# Fitting a nanobody to the strands of a PDZ domain

This site asks a binder to cover hydrophobic side chains, pair with the acidic and basic groups around them, and find hydrogen bonds along a glycine-rich stretch that offers little but backbone. The target is a PDZ domain-containing protein from Ovalentaria, and the binder is a 118-residue nanobody.

Target sequence: MERRGRAGLQPAGAGEGGGWVLVEARLQGGAPWGFTVQGGLEHGQPLIISKVEEGGKADSVERPLLAGDEIIIINGVELSGYRQEAIALIKGSFKTLQLTVRRFLSTYFSCHLVKSGENSSFL

Starting nanobody: QVKLEESGGGLVQAGGSLRLSCAASGSTDSIQSMGWFRQAPGKEREFVADIFLEINRTYYADSVKGRFTIYRDNYKNTVYLQMNSLKPEDTAVYYCNAVDAREERQYWGQGTQVTVSS

Computed backbone of the complex, before any changes:
Amino acid sequence: MERRGRAGLQPAGAGEGGGWVLVEARLQGGAPWGFTVQGGLEHGQPLIISKVEEGGKADSVERPLLAGDEIIIINGVELSGYRQEAIALIKGSFKTLQLTVRRFLSTYFSCHLVKSGENSSFL
Amino acid sequence: QVKLEESGGGLVQAGGSLRLSCAASGSTDSIQSMGWFRQAPGKEREFVADIFLEINRTYYADSVKGRFTIYRDNYKNTVYLQMNSLKPEDTAVYYCNAVDAREERQYWGQGTQVTVSS
Repeated sequence: MERRGRAGLQPAGAGEGGGWVLVEARLQGGAPWGFTVQGGLEHGQPLIISKVEEGGKADSVERPLLAGDEIIIINGVELSGYRQEAIALIKGSFKTLQLTVRRFLSTYFSCHLVKSGENSSFL
Repeated sequence: QVKLEESGGGLVQAGGSLRLSCAASGSTDSIQSMGWFRQAPGKEREFVADIFLEINRTYYADSVKGRFTIYRDNYKNTVYLQMNSLKPEDTAVYYCNAVDAREERQYWGQGTQVTVSS
């Protein structure tokens, strides 16, 4: 079996048969929340989670955040896309942080579910 | 459990317009998004546009931004793709897609052919 990779990975140049889903994550306990962001409309790019710390708050919830997720709503506020707005909202969050992200849902997961352990080629 | 019916495809001259429709029926109350993909001969299926129904947020592939508009009918489980300034490169079978957020399951229509002649 193929080693489990991160869900939400988007292949380069891809037009393969996947869509997107919205995932809500509710983080508790205050900063640090355990993720980093990159991009934003200041640079003509979507605001993307670039890294999720293993074992951090963003990784430890029922539906973890994943690298590649696009942040679109923070604490009920739909983002304009600017990174500075998102950072201000995250830093303004005291005990809880609720995120809605847009995640790529690959059709290939029906054949190559993210799994631990060894993965074989034809699986 | 969800059925998608596409319509509106056809033959059109370059620079022309078409409007595609996709009606969803069946168990549609957990459908979070609907959208369009296309597949040209000899190429992989590629994303065109989608709309997240509850928040009415739209996304487009770079190749169609400014020319295509996806929108929904608030009274029907129907989404539309208005395709303007069509180019021969837009020639493809267009597939409607619906995503069920509860099961992370996708549904696909059978496709409708769009052919753009020069």

Every structure and binding outcome here is computed, and none is measured. Residues are numbered sequentially along each chain, not by an antibody scheme. Mutations are always in the binder, and each mutant is compared with the baseline, the best design so far.

## 1. Positions 52, 57 and 101

In CDR2, Phe52 rests against target Trp20, Val21, Leu22 and Arg102, while Arg57 contacts target Ile72 and forms a salt bridge with Glu78. Ala101 in CDR3 grazes target Val21. Can I order Phe52 to Leu, Arg57 to Lys and Ala101 to Val without worrying about predicted binding?

Prediction: No, binding likely drops sharply. The mutant has no reliable bound pose, and any of the three mutations could be responsible.

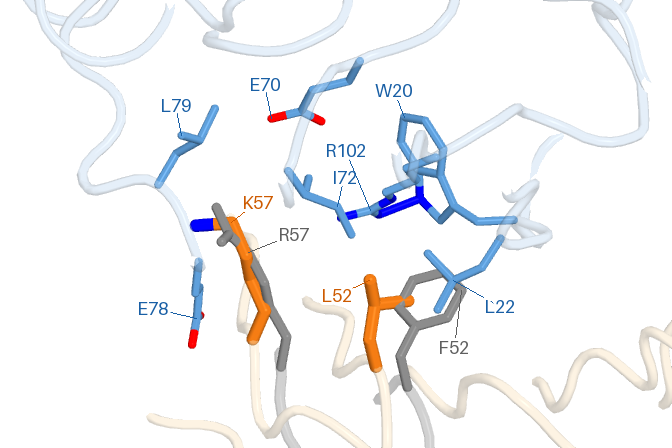
Phe52 to Leu and Arg57 to Lys near target Trp20, Leu22, Glu78 and Arg102, with old side chains gray, new ones orange and target residues blue. Here and below, any dashes link polar atoms that lie close in one sampled model; the text counts only contacts that most of the models share.

## 2. Positions 52 and 101

Consider Phe52 to Leu with Ala101 to Ile, shrinking the side chain on target Trp20 through Leu22 and enlarging the one beside Val21. Does this raise, lower or preserve predicted binding?

Prediction: It lowers binding greatly, and no convincing complex forms. Keeping Arg57 does not rescue the design, so suspicion falls on position 52 or on bulk at 101.

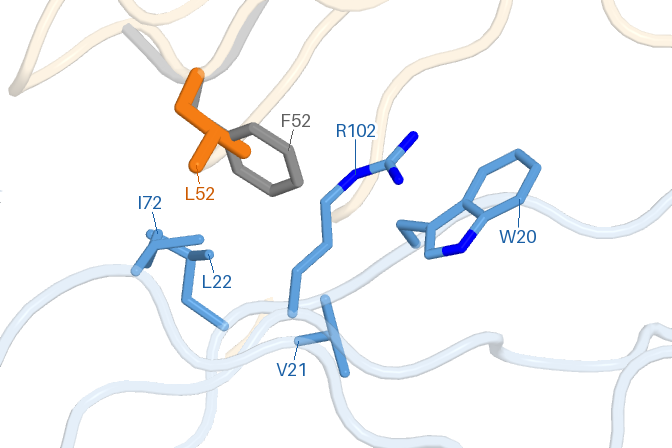
Phe52 to Leu, overlaid on the baseline pose, with target Trp20, Val21, Leu22 and Arg102.

## 3. Position 52

What's the likely effect of Phe52 to Leu alone, replacing the ring that spans target Trp20, Val21, Leu22 and Arg102?

Prediction: Likely a large loss in binding, with no settled pose. This mutation could account for both earlier losses by itself. Leucine is hydrophobic too, so shape or reach probably matters here.

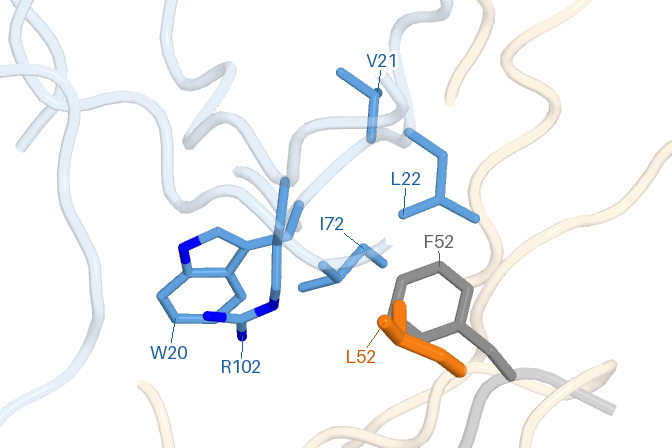
Phe52 to Leu beside target Trp20, Val21, Leu22 and Arg102.

## 4. Position 52

Tell me if Phe52 to Gln, which puts an amide where the ring meets target Trp20 through Leu22 and Arg102, compromises predicted binding.

Prediction: Yes, binding is compromised, though less severely than with leucine. The pose is again uncertain. An amide may suit this largely nonpolar patch poorly, but the contacts do not explain why it fares better than leucine.

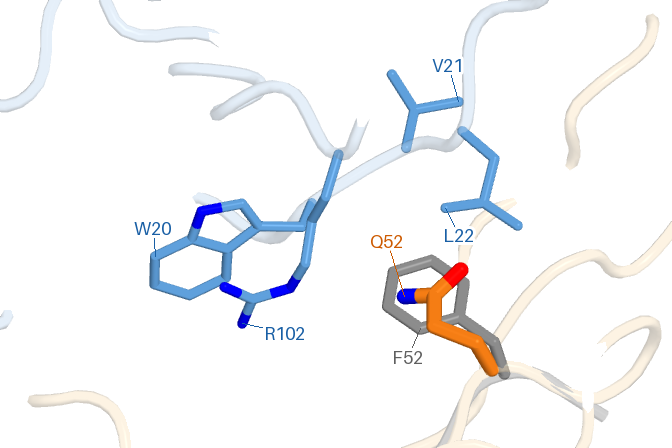
Phe52 to Gln, overlaid on the baseline pose, with target Trp20, Val21, Leu22 and Arg102.

## 5. Positions 55, 59 and 99

In CDR2, Ile55 touches target Leu22 and Tyr59 lies against target Arg102. Val99 in CDR3 brushes target Trp20, Val21 and Leu105. Can I order Ile55 to Leu, Tyr59 to Ile and Val99 to Ile and expect to keep binding?

Prediction: No, binding likely falls steeply, and the mutant finds no dependable pose. Losing the tyrosine ring or crowding position 99 could each contribute, but neither is isolated.

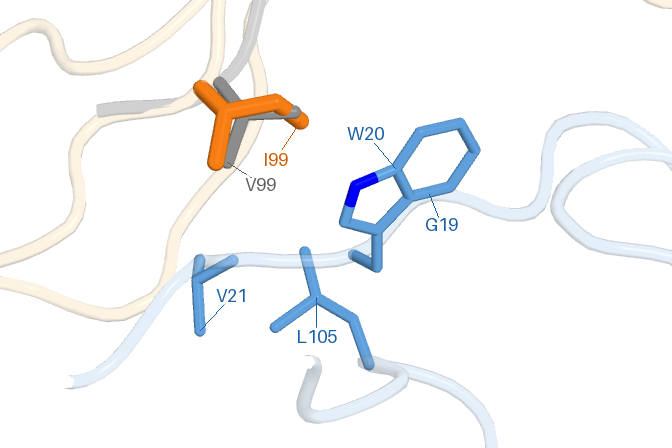
Val99 to Ile beside target Gly19, Trp20, Val21 and Leu105.

## 6. Positions 52, 102 and 105

Consider Phe52 to Ile, Arg102 to Ala and Arg105 to Lys. Phe52 covers target Trp20 through Leu22 and Arg102, while the binder's two CDR3 arginines make no lasting contact. Does predicted binding rise, fall or hold?

Prediction: It falls a long way, with no trustworthy pose. Losing the ring is a plausible cause, although the other mutations might alter the shape of CDR3.

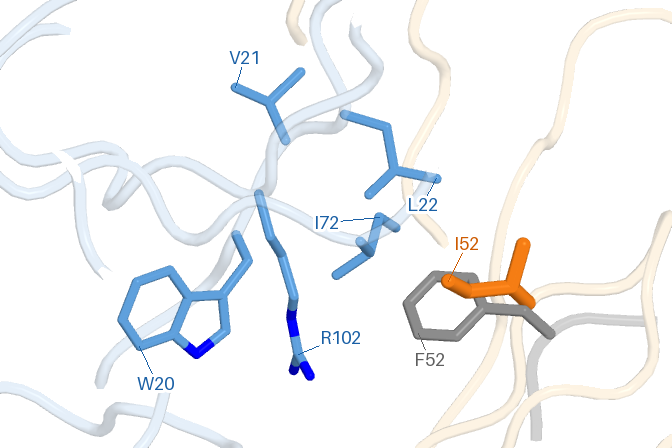
Phe52 to Ile beside target Trp20, Val21, Leu22 and Arg102.

## 7. Positions 33, 52 and 102

Ser33 in CDR1 only skims target Trp20, Phe52 lies across Trp20 through Leu22 and target Arg102, and the binder's own Arg102 has no steady partner. What's the likely effect of Ser33 to Asn, Phe52 to Ile and Arg102 to Leu?

Prediction: Likely a gain in binding, and all three mutations enter the baseline. The pose shifts: Asn33 hydrogen-bonds to the backbone of target Trp20, Ile52 rests on Leu22, and binder Leu102 stays out of contact. Binder Arg57 also gains a hydrogen bond to the backbone of target Leu79.

Ile52 appears in the previous mutant too, so its value seems to depend on its companions. The longer reach of Asn33 may anchor the new pose, though no mutant tests it alone.

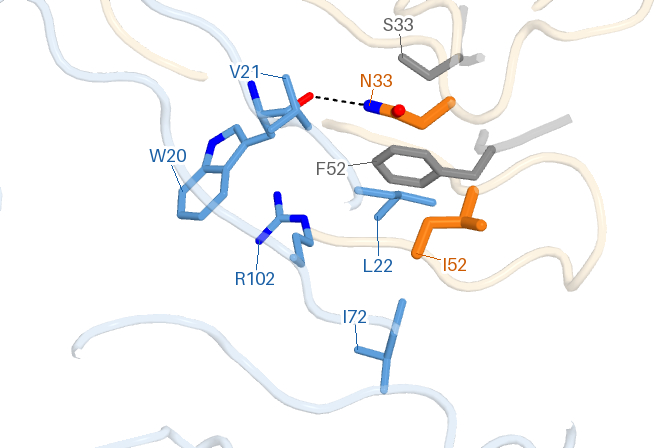
Phe52 to Ile and Ser33 to Asn beside target Trp20, Val21, Leu22 and Arg102.

## 8. Positions 59 and 107

Tyr59 now lies against target Glu70 and Arg102, while Tyr107 in CDR3 has no consistent contact. Tell me if Tyr59 to Gly with Tyr107 to Phe compromises predicted binding.

Prediction: Yes, severely, and no credible pose remains. Glycine is the likelier cause, since it removes a contacting side chain and loosens the backbone.

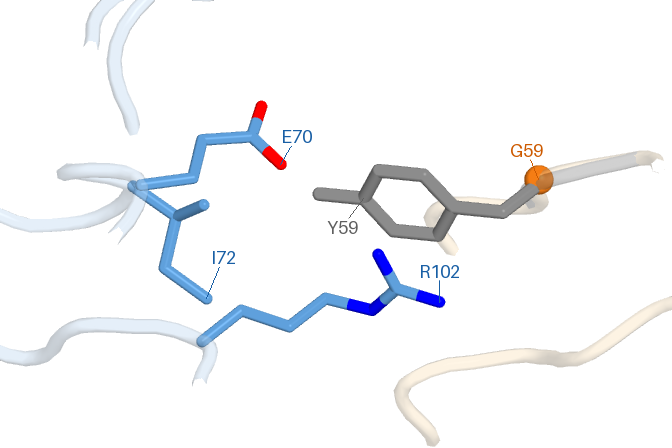
Tyr59 to Gly, overlaid on the baseline pose, with target Glu70, Ile72 and Arg102.

## 9. Positions 50 and 59

Asp50 in CDR2 forms a salt bridge with target Arg102, and Tyr59 touches that arginine and Glu70. Can I order Asp50 to Ser and Tyr59 to Phe without risking predicted binding?

Prediction: No, binding likely drops. In a shifted pose, Ser50 touches target Trp20, and Phe59 meets Trp20, Ile72 and Arg102. The salt bridge and the Glu70 contact are gone, and framework Phe47 leaves Trp20. The new packing apparently cannot make up for the lost charge and hydroxyl.

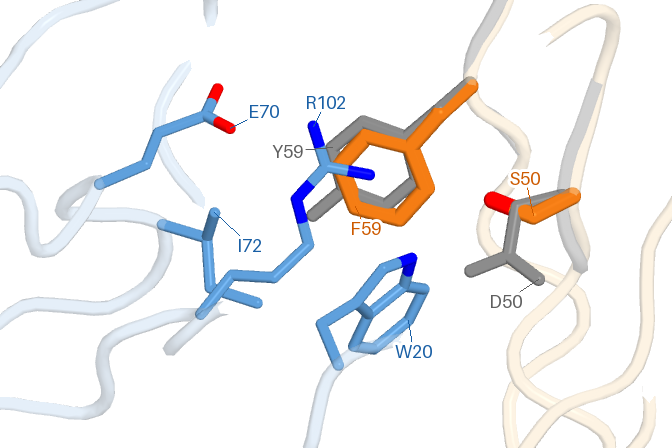
Tyr59 to Phe and Asp50 to Ser, with the old binder overlaid on the new pose, beside target Trp20, Glu70, Ile72 and Arg102.

## 10. Positions 50 and 99

Consider Asp50 to Lys with Val99 to Ile. Asp50 pairs with target Arg102, and Val99 presses on target Val21. Does this raise, lower or preserve predicted binding?

Prediction: It lowers binding drastically, leaving no reliable complex. Lysine would face a like charge, and isoleucine may add crowding.

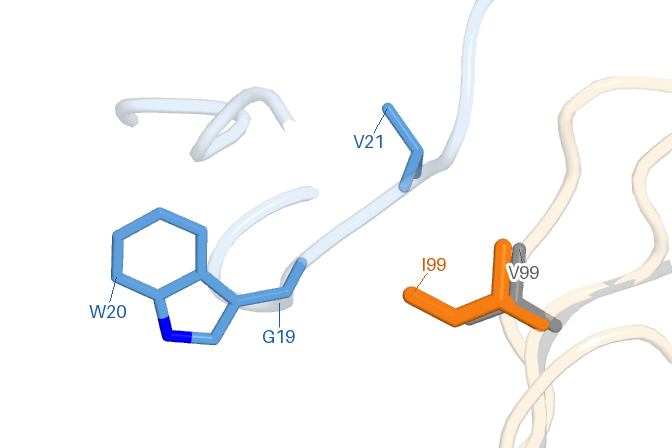
Val99 to Ile, overlaid on the baseline pose, with target Gly19, Trp20 and Val21.

## 11. Positions 52, 55 and 57

Ile52 touches target Leu22 and Ile55 touches Glu78. Arg57 contacts target Ile72, pairs with Glu78 and bonds to the Leu79 backbone. What's the likely effect of Ile52 to Asn, Ile55 to Thr and Arg57 to Glu?

Prediction: Likely a large loss in binding, without a settled pose. Glu57 probably repels target Glu78, and the other mutations give up hydrophobic surface.

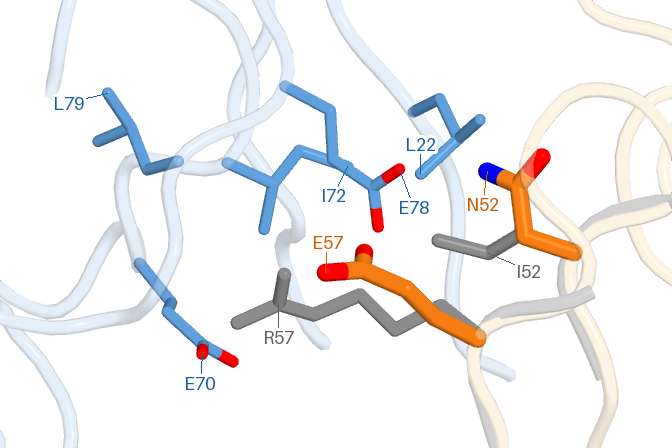
Arg57 to Glu and Ile52 to Asn, overlaid on the baseline pose, with target Leu22, Glu70, Glu78 and Leu79.

## 12. Position 99

Val99 sits against target Val21. Tell me if Val99 to Ala compromises predicted binding.

Prediction: It doesn't; it strengthens binding greatly, and Ala99 joins the baseline. Alanine still reaches Val21. Binder Gln106 gains contact with target Leu105, while Trp108 loses Gly19. A smaller side chain may let CDR3 settle against the strand, which fits the losses in both mutants carrying Ile99.

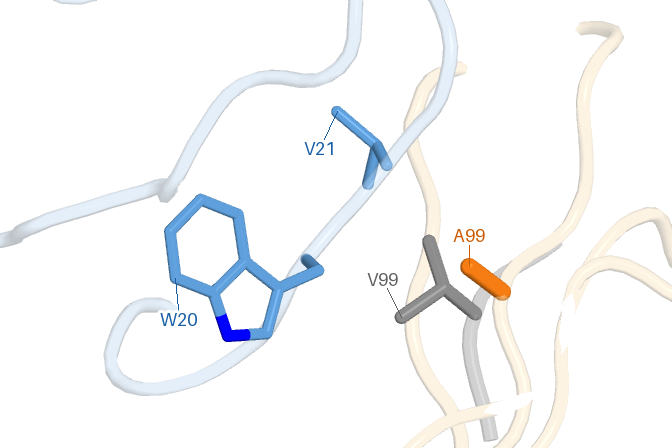
Val99 to Ala beside target Trp20 and Val21.

## 13. Positions 50, 52 and 57

Asp50 pairs with target Arg102, and Ile52 touches Leu22. Arg57 now bridges to target Glu70 and Glu78 while contacting Ile72 and the Leu79 backbone. Can I order Asp50 to Val, Ile52 to His and Arg57 to Lys and expect binding to hold?

Prediction: No, binding likely drops sharply, and the pose is unresolved. Valine cannot form the salt bridge, histidine adds polarity near Leu22, and lysine bonds to fewer partners than arginine can. Their shares of the loss are unknown.

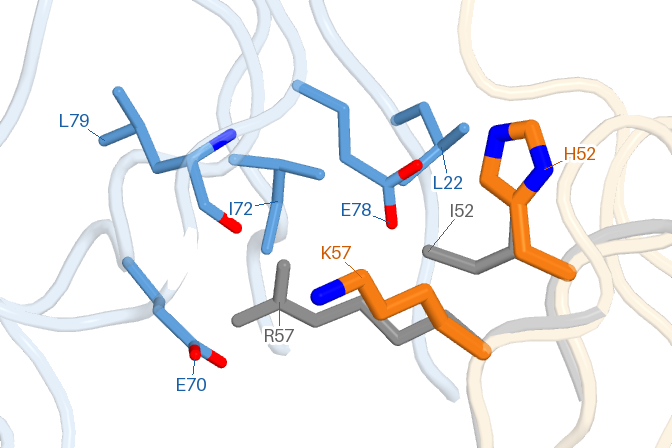
Arg57 to Lys and Ile52 to His, overlaid on the baseline pose, with target Leu22, Glu70, Glu78 and Leu79.

## 14. Positions 32 and 101

Consider Gln32 to Arg with Ala101 to Ser. Gln32 in CDR1 rests on target Leu22, and Ala101 grazes target Arg63. Does predicted binding rise, fall or hold?

Prediction: It rises, and both mutations enter the baseline. Arg32 keeps the Leu22 contact and adds a salt bridge to target Glu24. Ser101 hydrogen-bonds to the Leu22 backbone, and its own backbone bonds to target Arg63. Both plausibly help by engaging polar groups beside the hydrophobic patch.

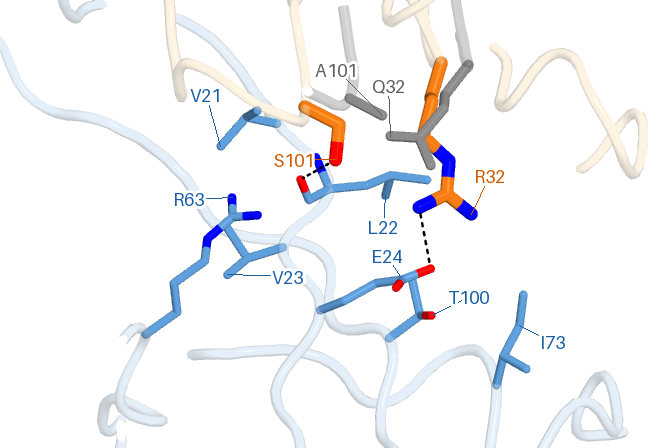
Gln32 to Arg and Ala101 to Ser beside target Leu22, Val23, Glu24 and Arg63.

## 15. Positions 59, 97 and 106

Tyr59 hydrogen-bonds to target Glu70 and lies against it and Arg102. In CDR3, Asn97 skims target Gly19 and Trp20, while Gln106 runs along Gly17 and Gly19 and bonds to the backbone at Gly15 and Trp20. What's the likely effect of Tyr59 to Thr, Asn97 to Tyr and Gln106 to Ile?

Prediction: Likely a loss in binding, so the baseline stands. The pose shifts, with Thr59 bonding to target Arg102, Tyr97 only brushing Trp20, and Ile106 touching Gly19 and Leu105. Losing the bonds to Glu70 and the target backbone may explain the decline, along with weaker packing by framework Phe37 and Trp108.

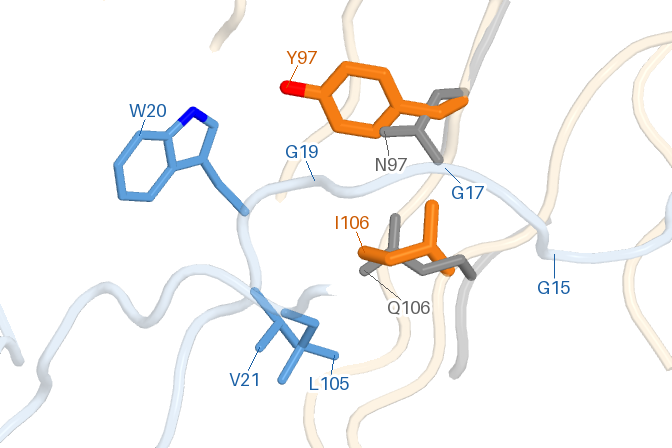
Gln106 to Ile and Asn97 to Tyr beside target Gly15, Gly17, Gly19, Trp20 and Leu105.

## What the predictions favor

The best design comes from mutant 14 and carries Gln32 to Arg, Ser33 to Asn, Phe52 to Ile, Val99 to Ala, Ala101 to Ser and Arg102 to Leu. It is predicted to bind far better than the starting nanobody, with a confidently modelled interface.

Best sequence: QVKLEESGGGLVQAGGSLRLSCAASGSTDSIRNMGWFRQAPGKEREFVADIILEINRTYYADSVKGRFTIYRDNYKNTVYLQMNSLKPEDTAVYYCNAADSLEERQYWGQGTQVTVSS

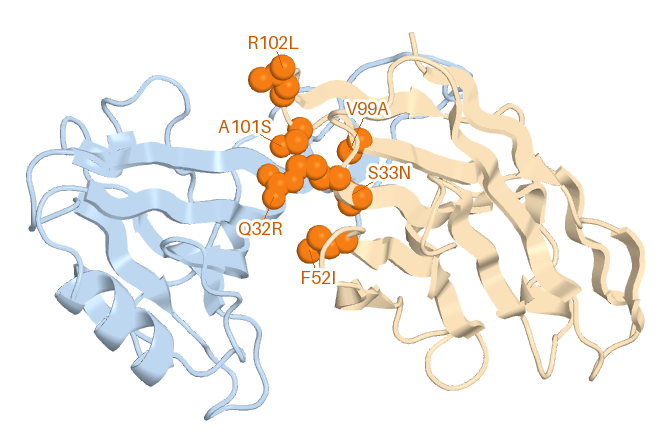
The whole complex, with the target pale blue, the binder pale orange and side chains that differ from the start as orange spheres.

Along the target's Trp20 to Leu22 strand, the predictions favor a close fit: a small residue at binder position 99 against Val21, Phe47 on Trp20, and Ile52 on Leu22, at least alongside Asn33 and Leu102. Binder Asn33, Ser101 and Gln106 supply hydrogen bonds to the strand's backbone, while Phe37 and Trp108 cover the adjoining glycines.

Around that core, the predictions favor complementary charges. Binder Asp50 pairs with target Arg102, Arg57 with Glu78, Arg32 with Glu24, and Glu104 with Arg63 and Arg103. Binder Tyr59 offers a ring to target Arg102 and a hydroxyl to Glu70.

They disfavor leucine or glutamine in place of the starting Phe52. On the weaker evidence of combined mutations, they also argue against extra bulk at 99, replacing Tyr59 or Arg57, and removing or reversing the charge at 50.